Nanobody variants against an acylphosphatase from Corallincola

The starting design was a 117-residue nanobody that lay across a helix of its target, an acylphosphatase from Corallincola, and reached onto the adjoining loop and strand. All structures and effects here were computed, and none was confirmed by experiment.

Target sequence: MREARLCLVEGCVQGVGFRYYTQQEALKRGLSGYAKNLVDGRVELLIEGELSAISAMLVWLETGPRTATVESLKIDQVPCANVSEFRTL

Starting nanobody: QLQLVESGGGLVQAGGSLRLSCTASGSIGAAGWFRQGPGKEREFVAYILRSGGTSYYADSVKGRFTISRDNAKNTLYLQMNSLKSEDTAVYYCAAGVRRGGDATIVWGKGTRVTVSS

Backbone model:
Amino acid sequence: MREARLCLVEGCVQGVGFRYYTQQEALKRGLSGYAKNLVDGRVELLIEGELSAISAMLVWLETGPRTATVESLKIDQVPCANVSEFRTL
Amino acid sequence: QLQLVESGGGLVQAGGSLRLSCTASGSIGAAGWFRQGPGKEREFVAYILRSGGTSYYADSVKGRFTISRDNAKNTLYLQMNSLKSEDTAVYYCAAGVRRGGDATIVWGKGTRVTVSS
Repeated sequence: MREARLCLVEGCVQGVGFRYYTQQEALKRGLSGYAKNLVDGRVELLIEGELSAISAMLVWLETGPRTATVESLKIDQVPCANVSEFRTL
Repeated sequence: QLQLVESGGGLVQAGGSLRLSCTASGSIGAAGWFRQGPGKEREFVAYILRSGGTSYYADSVKGRFTISRDNAKNTLYLQMNSLKSEDTAVYYCAAGVRRGGDATIVWGKGTRVTVSS
């Protein structure tokens, strides 16, 4: 079953490769969506695909790449957007 | 090397309860429980974030299972109430960890839960 999650990531997460590494991890797990820098310094993630893959991705995400510091995650279930790529925005 | 060890599995009658534990050999980030029933793919059960304390559950267990953690003991728990035969599975814990600059997932070896009716 295909599901989607919208995540707001706070911390030192812009300008540090966070979106790129998050994109690479999502693609490895067969997930689609996006990683978007927000003007307030947060990163907005849409993660869409199989629930097990989404859940593993979220477990990875709180640790994140070494170049970033994830201080807070807020996760909401959202309707699927049915996108086929994982974009950095 | 970080290791995760699950315990608390066993045989229980439908309607009963079990509490699973997962003890890590060191500090862990976000962590969760997954399960694999007979002839099925591994599926998500629950996860809990370290930084926000937020917990998420699969629809099939929501309201019956509760995930929690004790960071001082590096231990993750799953309280399973109102068990059903479809909850029969090997339960695995998983945690996000950093190794040599890279984040990765470490999996436990699993603990078997059998729910009889």

With each chain numbered sequentially, nanobody Phe34 and Phe44 rested near the start of the helix, around target Ser55. Nanobody Tyr47 and Tyr56 met target Ile75 on the strand, while nanobody Ala30, Leu49, Arg50 and Ser51 gathered around target Glu62. From the nanobody's third binding loop, CDR3, Ile105 lay against target Ala56 and Trp60, and Arg98 and Ala103 covered the end of the helix.

The first mutant carried V97A, and predicted binding was stronger. Valine had only grazed target Thr63, and alanine did the same, so the contacts did not explain the gain. This mutant became the parent, the best design so far and the base for subsequent replacements.

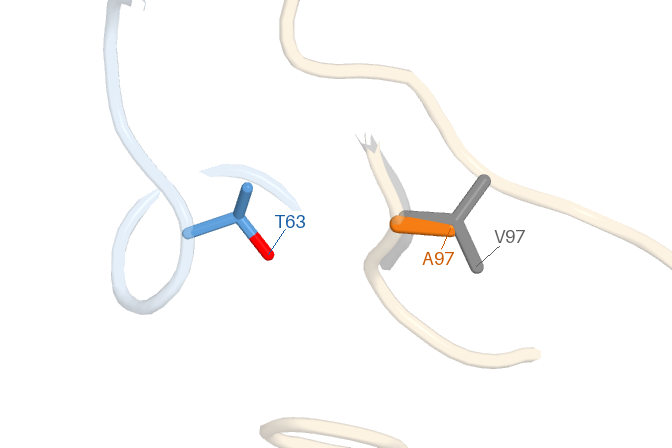
V97A beside target Thr63, with the old side chain in gray, the new one in orange and target residues in blue. Here and below, any dashes link polar atoms that lie close in one sampled model; the description keeps to bonds found in a majority of the models.

With A103G, predicted affinity fell sharply. Alanine had nestled against target Trp60, Thr63 and Gly64, with its backbone hydrogen-bonded to that tryptophan. The glycine mutant could not be placed reliably on the target. Losing the methyl group may have cost packing or loosened CDR3 in this parent.

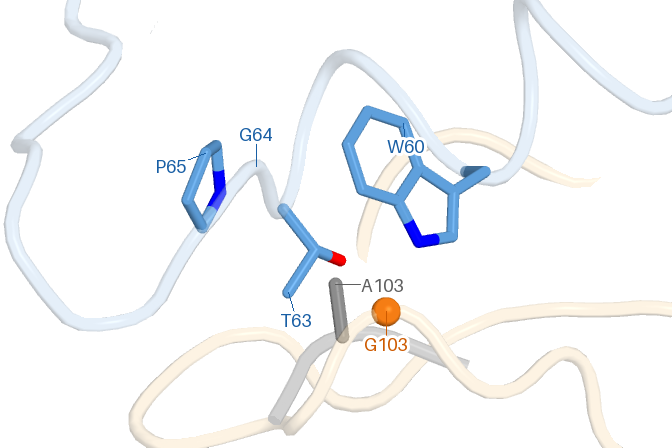
A103G with target Trp60, Thr63 and Gly64.

The double mutant L49I and A97Q was predicted to bind far worse. Leucine had touched target Glu62 and Leu73, and alanine had brushed target Thr63. No trustworthy complex emerged, so the altered branching of isoleucine could not be separated from the added length of glutamine.

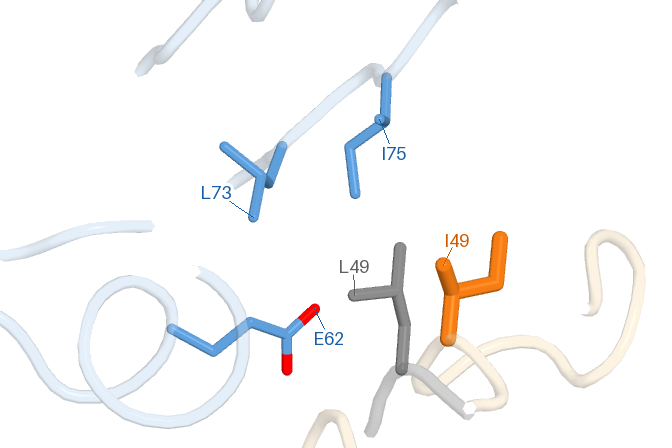
L49I with target Glu62, Leu73 and Ile75.

Y56F together with A103M sent computed binding steeply down, and the binding mode became uncertain. The tyrosine next to target Ile75 lost its hydroxyl, while a long side chain replaced the methyl tucked against target Trp60, Thr63 and Gly64. Crowding by methionine was plausible, but neither replacement was tested alone.

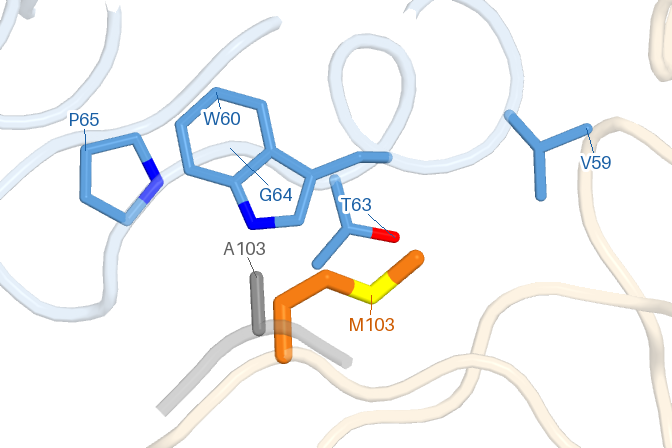
A103M with target Trp60, Thr63 and Gly64.

For G96S, the predicted effect was negative. Glycine had made only glancing contact with target Val59 and Thr63. Serine packed against that valine and hydrogen-bonded to its backbone and to the threonine, but nanobody Ala103 lost its packing on target Gly64. The new bonds may have come at the expense of how the rest of CDR3 sat.

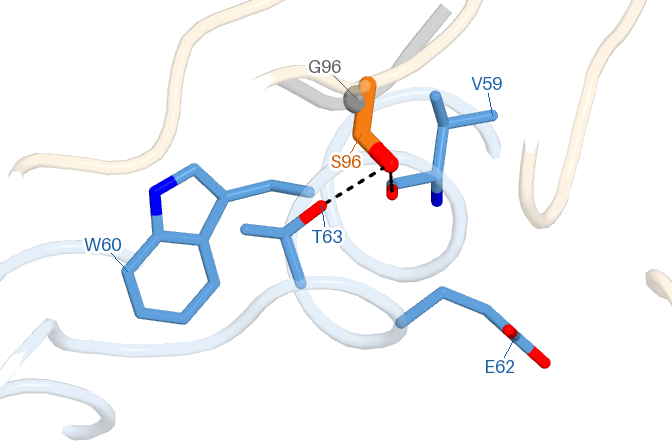
G96S with target Val59 and Thr63.

L49S made predicted binding much stronger. Leucine had leaned on target Glu62 and Leu73, whereas serine scarcely reached the glutamate. The gains appeared nearby: nanobody Tyr47 picked up target Val59, and nanobody Tyr56 packed against target Leu58 and hydrogen-bonded to target Ser55. A smaller residue probably let both tyrosines settle against the helix. The parent now carried V97A and L49S.

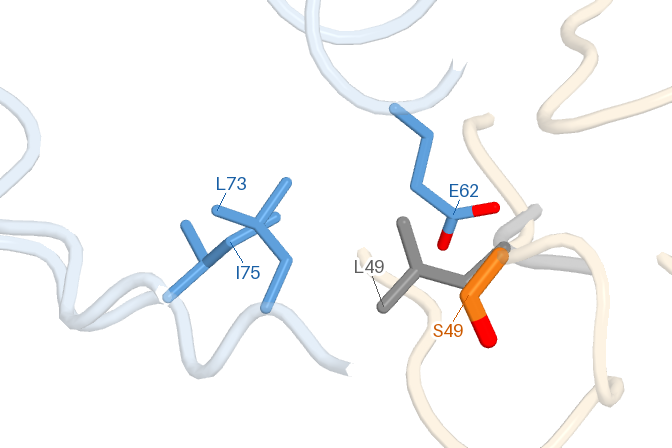
L49S with target Glu62 and Leu73.

Combining R98F with A103I had a large negative predicted effect. Arginine had hydrogen-bonded to the backbone of target Thr63 and Gly64, which a phenylalanine side chain cannot do, and isoleucine added bulk where alanine had fitted beside target Trp60. Either could have explained why no convincing arrangement was found.

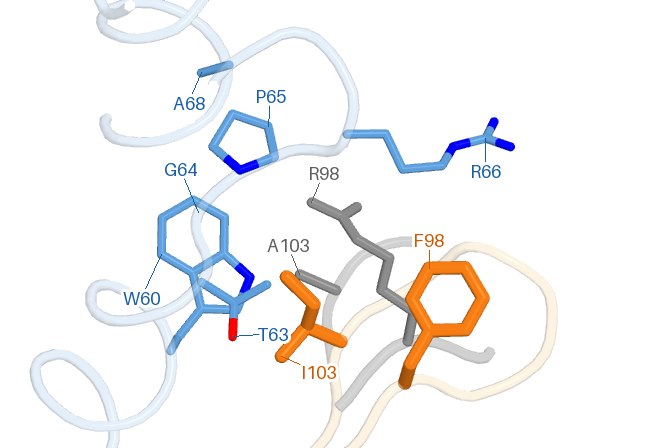
R98F and A103I with target Trp60, Thr63 and Gly64.

When Y56N was paired with I105V, predicted affinity fell a long way. Asparagine gave up the tyrosine's hydrogen bond to target Ser55 and its packing on target Leu58, and hardly reached target Ile75. Valine kept target Val59 and Trp60 but lost Ala56. Nanobody Ala30 and Phe44 also shed packing contacts, suggesting that the shorter side chains together loosened the fit along the helix.

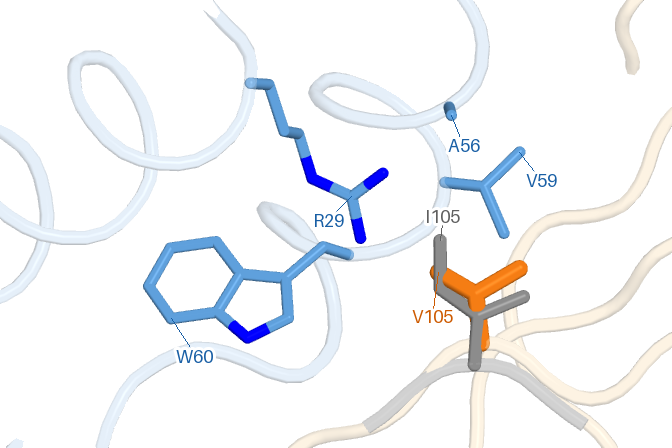
I105V with target Ala56, Val59 and Trp60.

The R98D mutant was predicted to bind much worse, and its position on the target was unresolved. Aspartate is short and cannot donate the hydrogen bonds that arginine had made to the backbone of target Thr63 and Gly64. Its negative charge would also be expected to suit the exposed carbonyls at a helix end poorly.

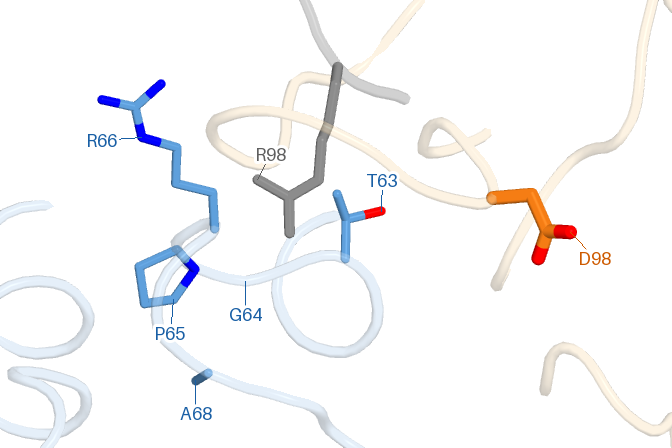
R98D with target Thr63, Gly64 and Arg66.

R98Q, at the same position, left predicted binding far weaker than the parent's. Glutamine still lay against target Thr63 and bonded to the backbone of target Gly64, but the bond to the threonine's backbone was gone. A neutral donor apparently could not stand in for arginine's reach, charge or broad hydrogen-bonding head.

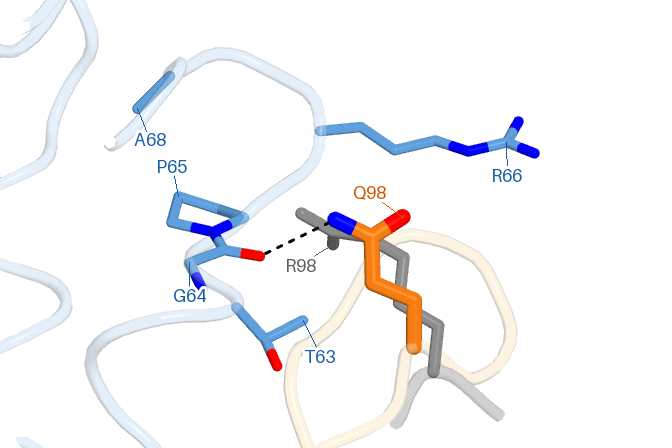
R98Q with target Thr63, Gly64 and Pro65.

Computed binding went down heavily with G96N. Glycine had sat lightly beside target Val59 and Thr63, and there may have been too little room for an amide, although the modelled complex was too uncertain to show this.

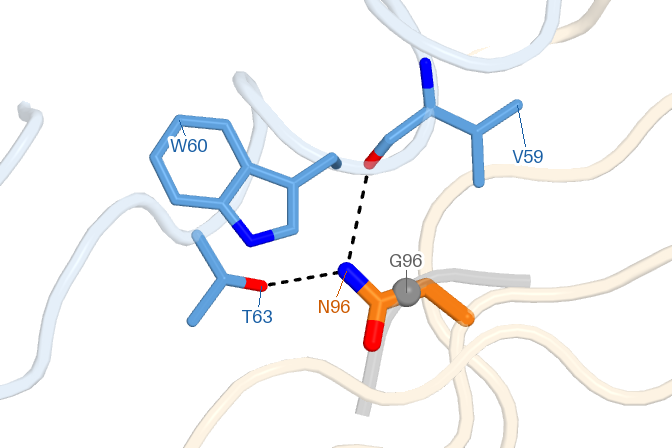
G96N with target Val59, Trp60 and Thr63.

The next mutant joined G29E to Y47L, and its predicted affinity fell markedly. The first replacement put an acid where glycine had skimmed target Glu62, and the second removed a ring that had spanned target Leu58, Val59 and Ile75. Charge repulsion and lost packing were both possible, with no dependable structure to tell them apart.

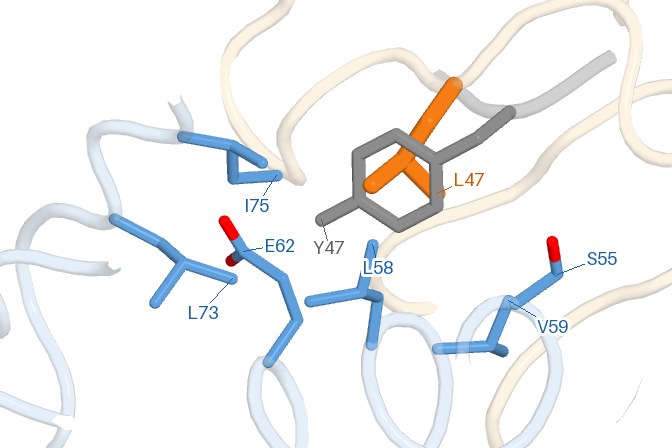
Y47L with target Leu58, Val59 and Ile75.

G96A was predicted to bind far worse. The added methyl turned a glancing contact with target Val59 into packing, but nanobody Ala103 again came away from target Gly64, as it had with serine. Even the smallest addition seemed to disturb CDR3, and serine's hydrogen bonds may have partly offset that cost.

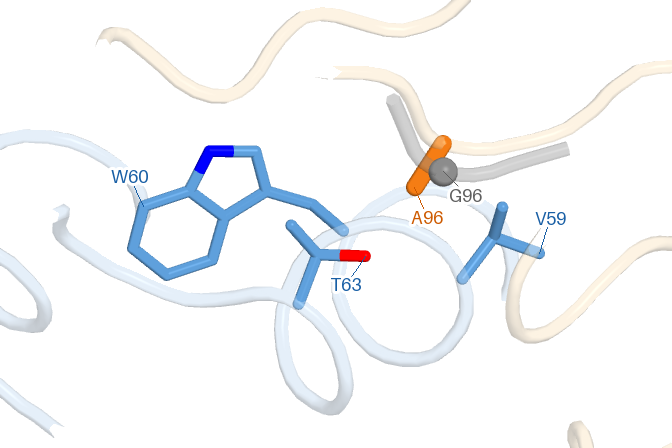
G96A with target Val59, Trp60 and Thr63.

After S49K, predicted binding was much weaker. Where serine had made little contact, lysine reached the backbone of target Leu73 with a hydrogen bond, and nanobody Arg42 gained a backbone bond to target Ser52. However, nanobody Tyr56 traded its bond to target Ser55 for one to the backbone of target Ile75, and nanobody Ala30 and Phe34 lost their packing on target Val59 and Ala56, respectively. Like leucine, lysine seemed to engage the strand at the expense of the helix.

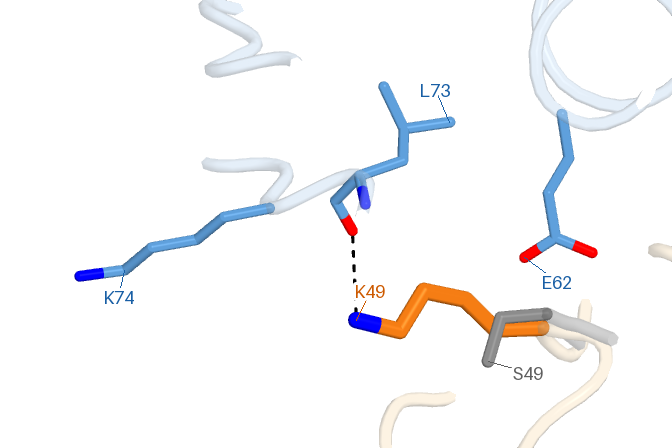
S49K with target Glu62, Leu73 and Lys74.

The predicted effect of G96L was strongly negative. No credible placement remained once a bulky, branched side chain replaced the glycine beside target Val59 and Thr63, consistent with a shortage of space there.

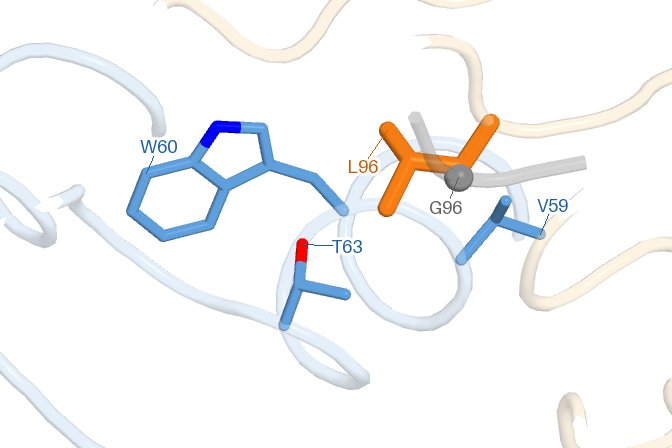
G96L with target Val59, Trp60 and Thr63.

A103G was then combined with T104V, and predicted affinity rose. Glycine gave up alanine's packing but kept the backbone hydrogen bond to target Trp60 and added a backbone-to-backbone bond with target Gly64. The backbone of nanobody Gly100 also bonded to target Arg66. Valine, like threonine before it, only brushed target Trp60. Since A103G alone had greatly weakened predicted binding in an earlier parent, glycine may have depended on nanobody Val104, Ser49 or both. The two replacements passed into the new parent.

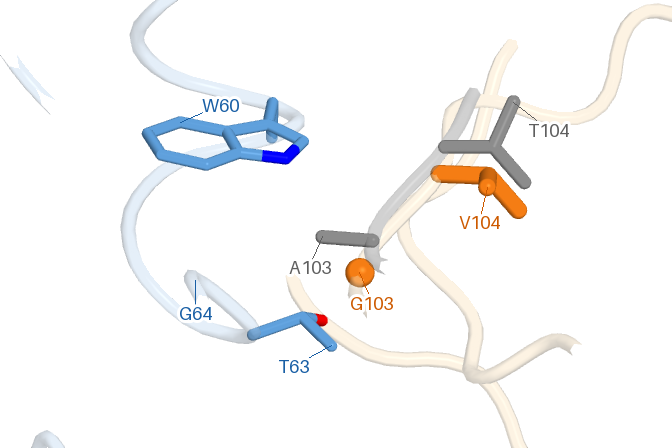
A103G and T104V with target Trp60, Thr63 and Gly64.

With Y56M, computed binding went down. Methionine held on to target Leu58 and reached target Arg5, but lacked the tyrosine's packing on target Ile75 and hydrogen bond to target Ser55. Nanobody Phe44 also lost its packing and backbone bond to target Ser52. A flexible hydrophobic chain appeared to do only part of the job of a ring bearing a hydroxyl.

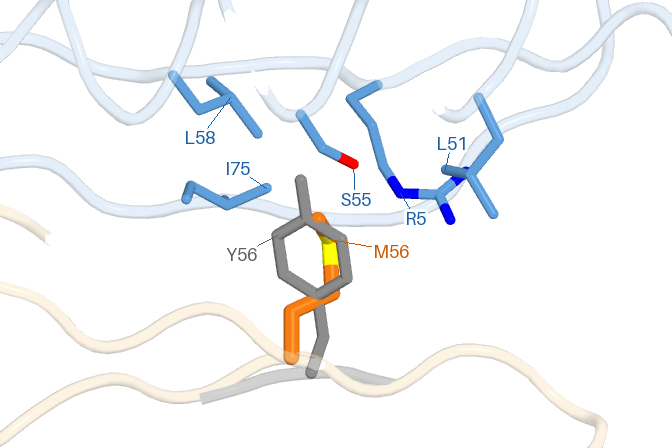
Y56M with target Arg5, Ser55, Leu58 and Ile75.

A mutant bearing R98Q and G100L was predicted to bind much worse. Glutamine merely grazed target Thr63, without arginine's bonds to the backbone of target Thr63, Gly64 and Pro65, and leucine lost glycine's backbone bond to target Arg66. R98Q had been costly alone and probably contributed, while the share of G100L remained unknown.

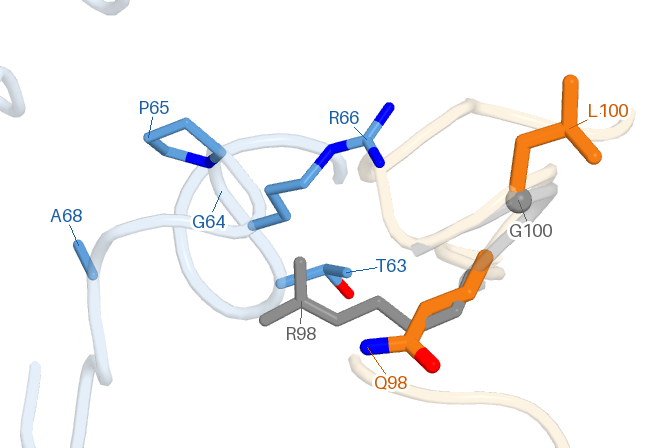
R98Q and G100L with target Thr63, Gly64, Pro65 and Arg66.

R98P with G103H made predicted binding far weaker and left no well-defined complex. Proline could not supply arginine's hydrogen bonds and would constrain the backbone, while histidine put a ring where glycine had approached target Trp60 and Gly64 closely. Either might have unseated CDR3.

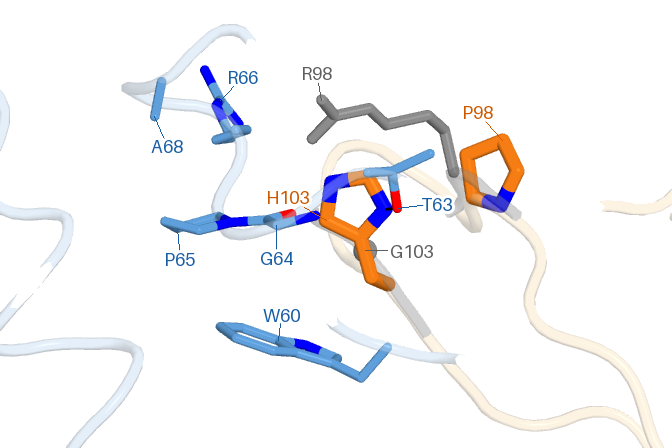
R98P and G103H with target Trp60, Thr63 and Gly64.

The best design of the series carried L49S, V97A, A103G and T104V, and its predicted binding was far stronger than that of the starting nanobody, with a confidently modelled interface.

Its sequence: QLQLVESGGGLVQAGGSLRLSCTASGSIGAAGWFRQGPGKEREFVAYISRSGGTSYYADSVKGRFTISRDNAKNTLYLQMNSLKSEDTAVYYCAAGARRGGDGVIVWGKGTRVTVSS

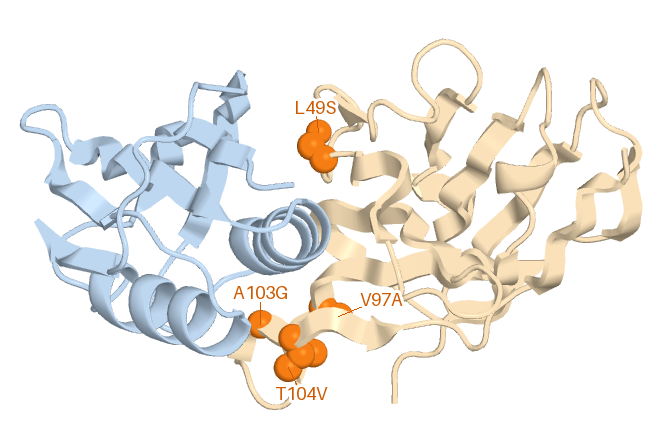
The whole final complex, with the target in pale blue, the nanobody in pale orange and side chains that differ from the start as orange spheres.

Overall, the predictions favored a binder that covered the target helix with aromatic and aliphatic side chains and met the following loop with hydrogen bonds. Nanobody Phe34 and Phe44 covered target Ser52 and Ser55, nanobody Tyr47 and Tyr56 bridged target Leu58 and Ile75, and nanobody Ile105 lay against target Ala56, Val59 and Trp60. Nanobody Ala30 and Arg50 held target Glu62. At the end of the helix, the preference was for arginine at nanobody position 98, donating hydrogen bonds to the target backbone.

Between these anchors, the predictions favored small nanobody residues: serine at 49, glycine at 96, alanine at 97, and alanine at 103 or, in the company of Ser49 and Val104, glycine. They argued against adding a side chain at 96, placing a long one at 49, or giving up Arg98 or Tyr56, and, less certainly, against bulk at 103. A new local contact was not enough to raise predicted affinity when packing elsewhere on the helix and loop was lost.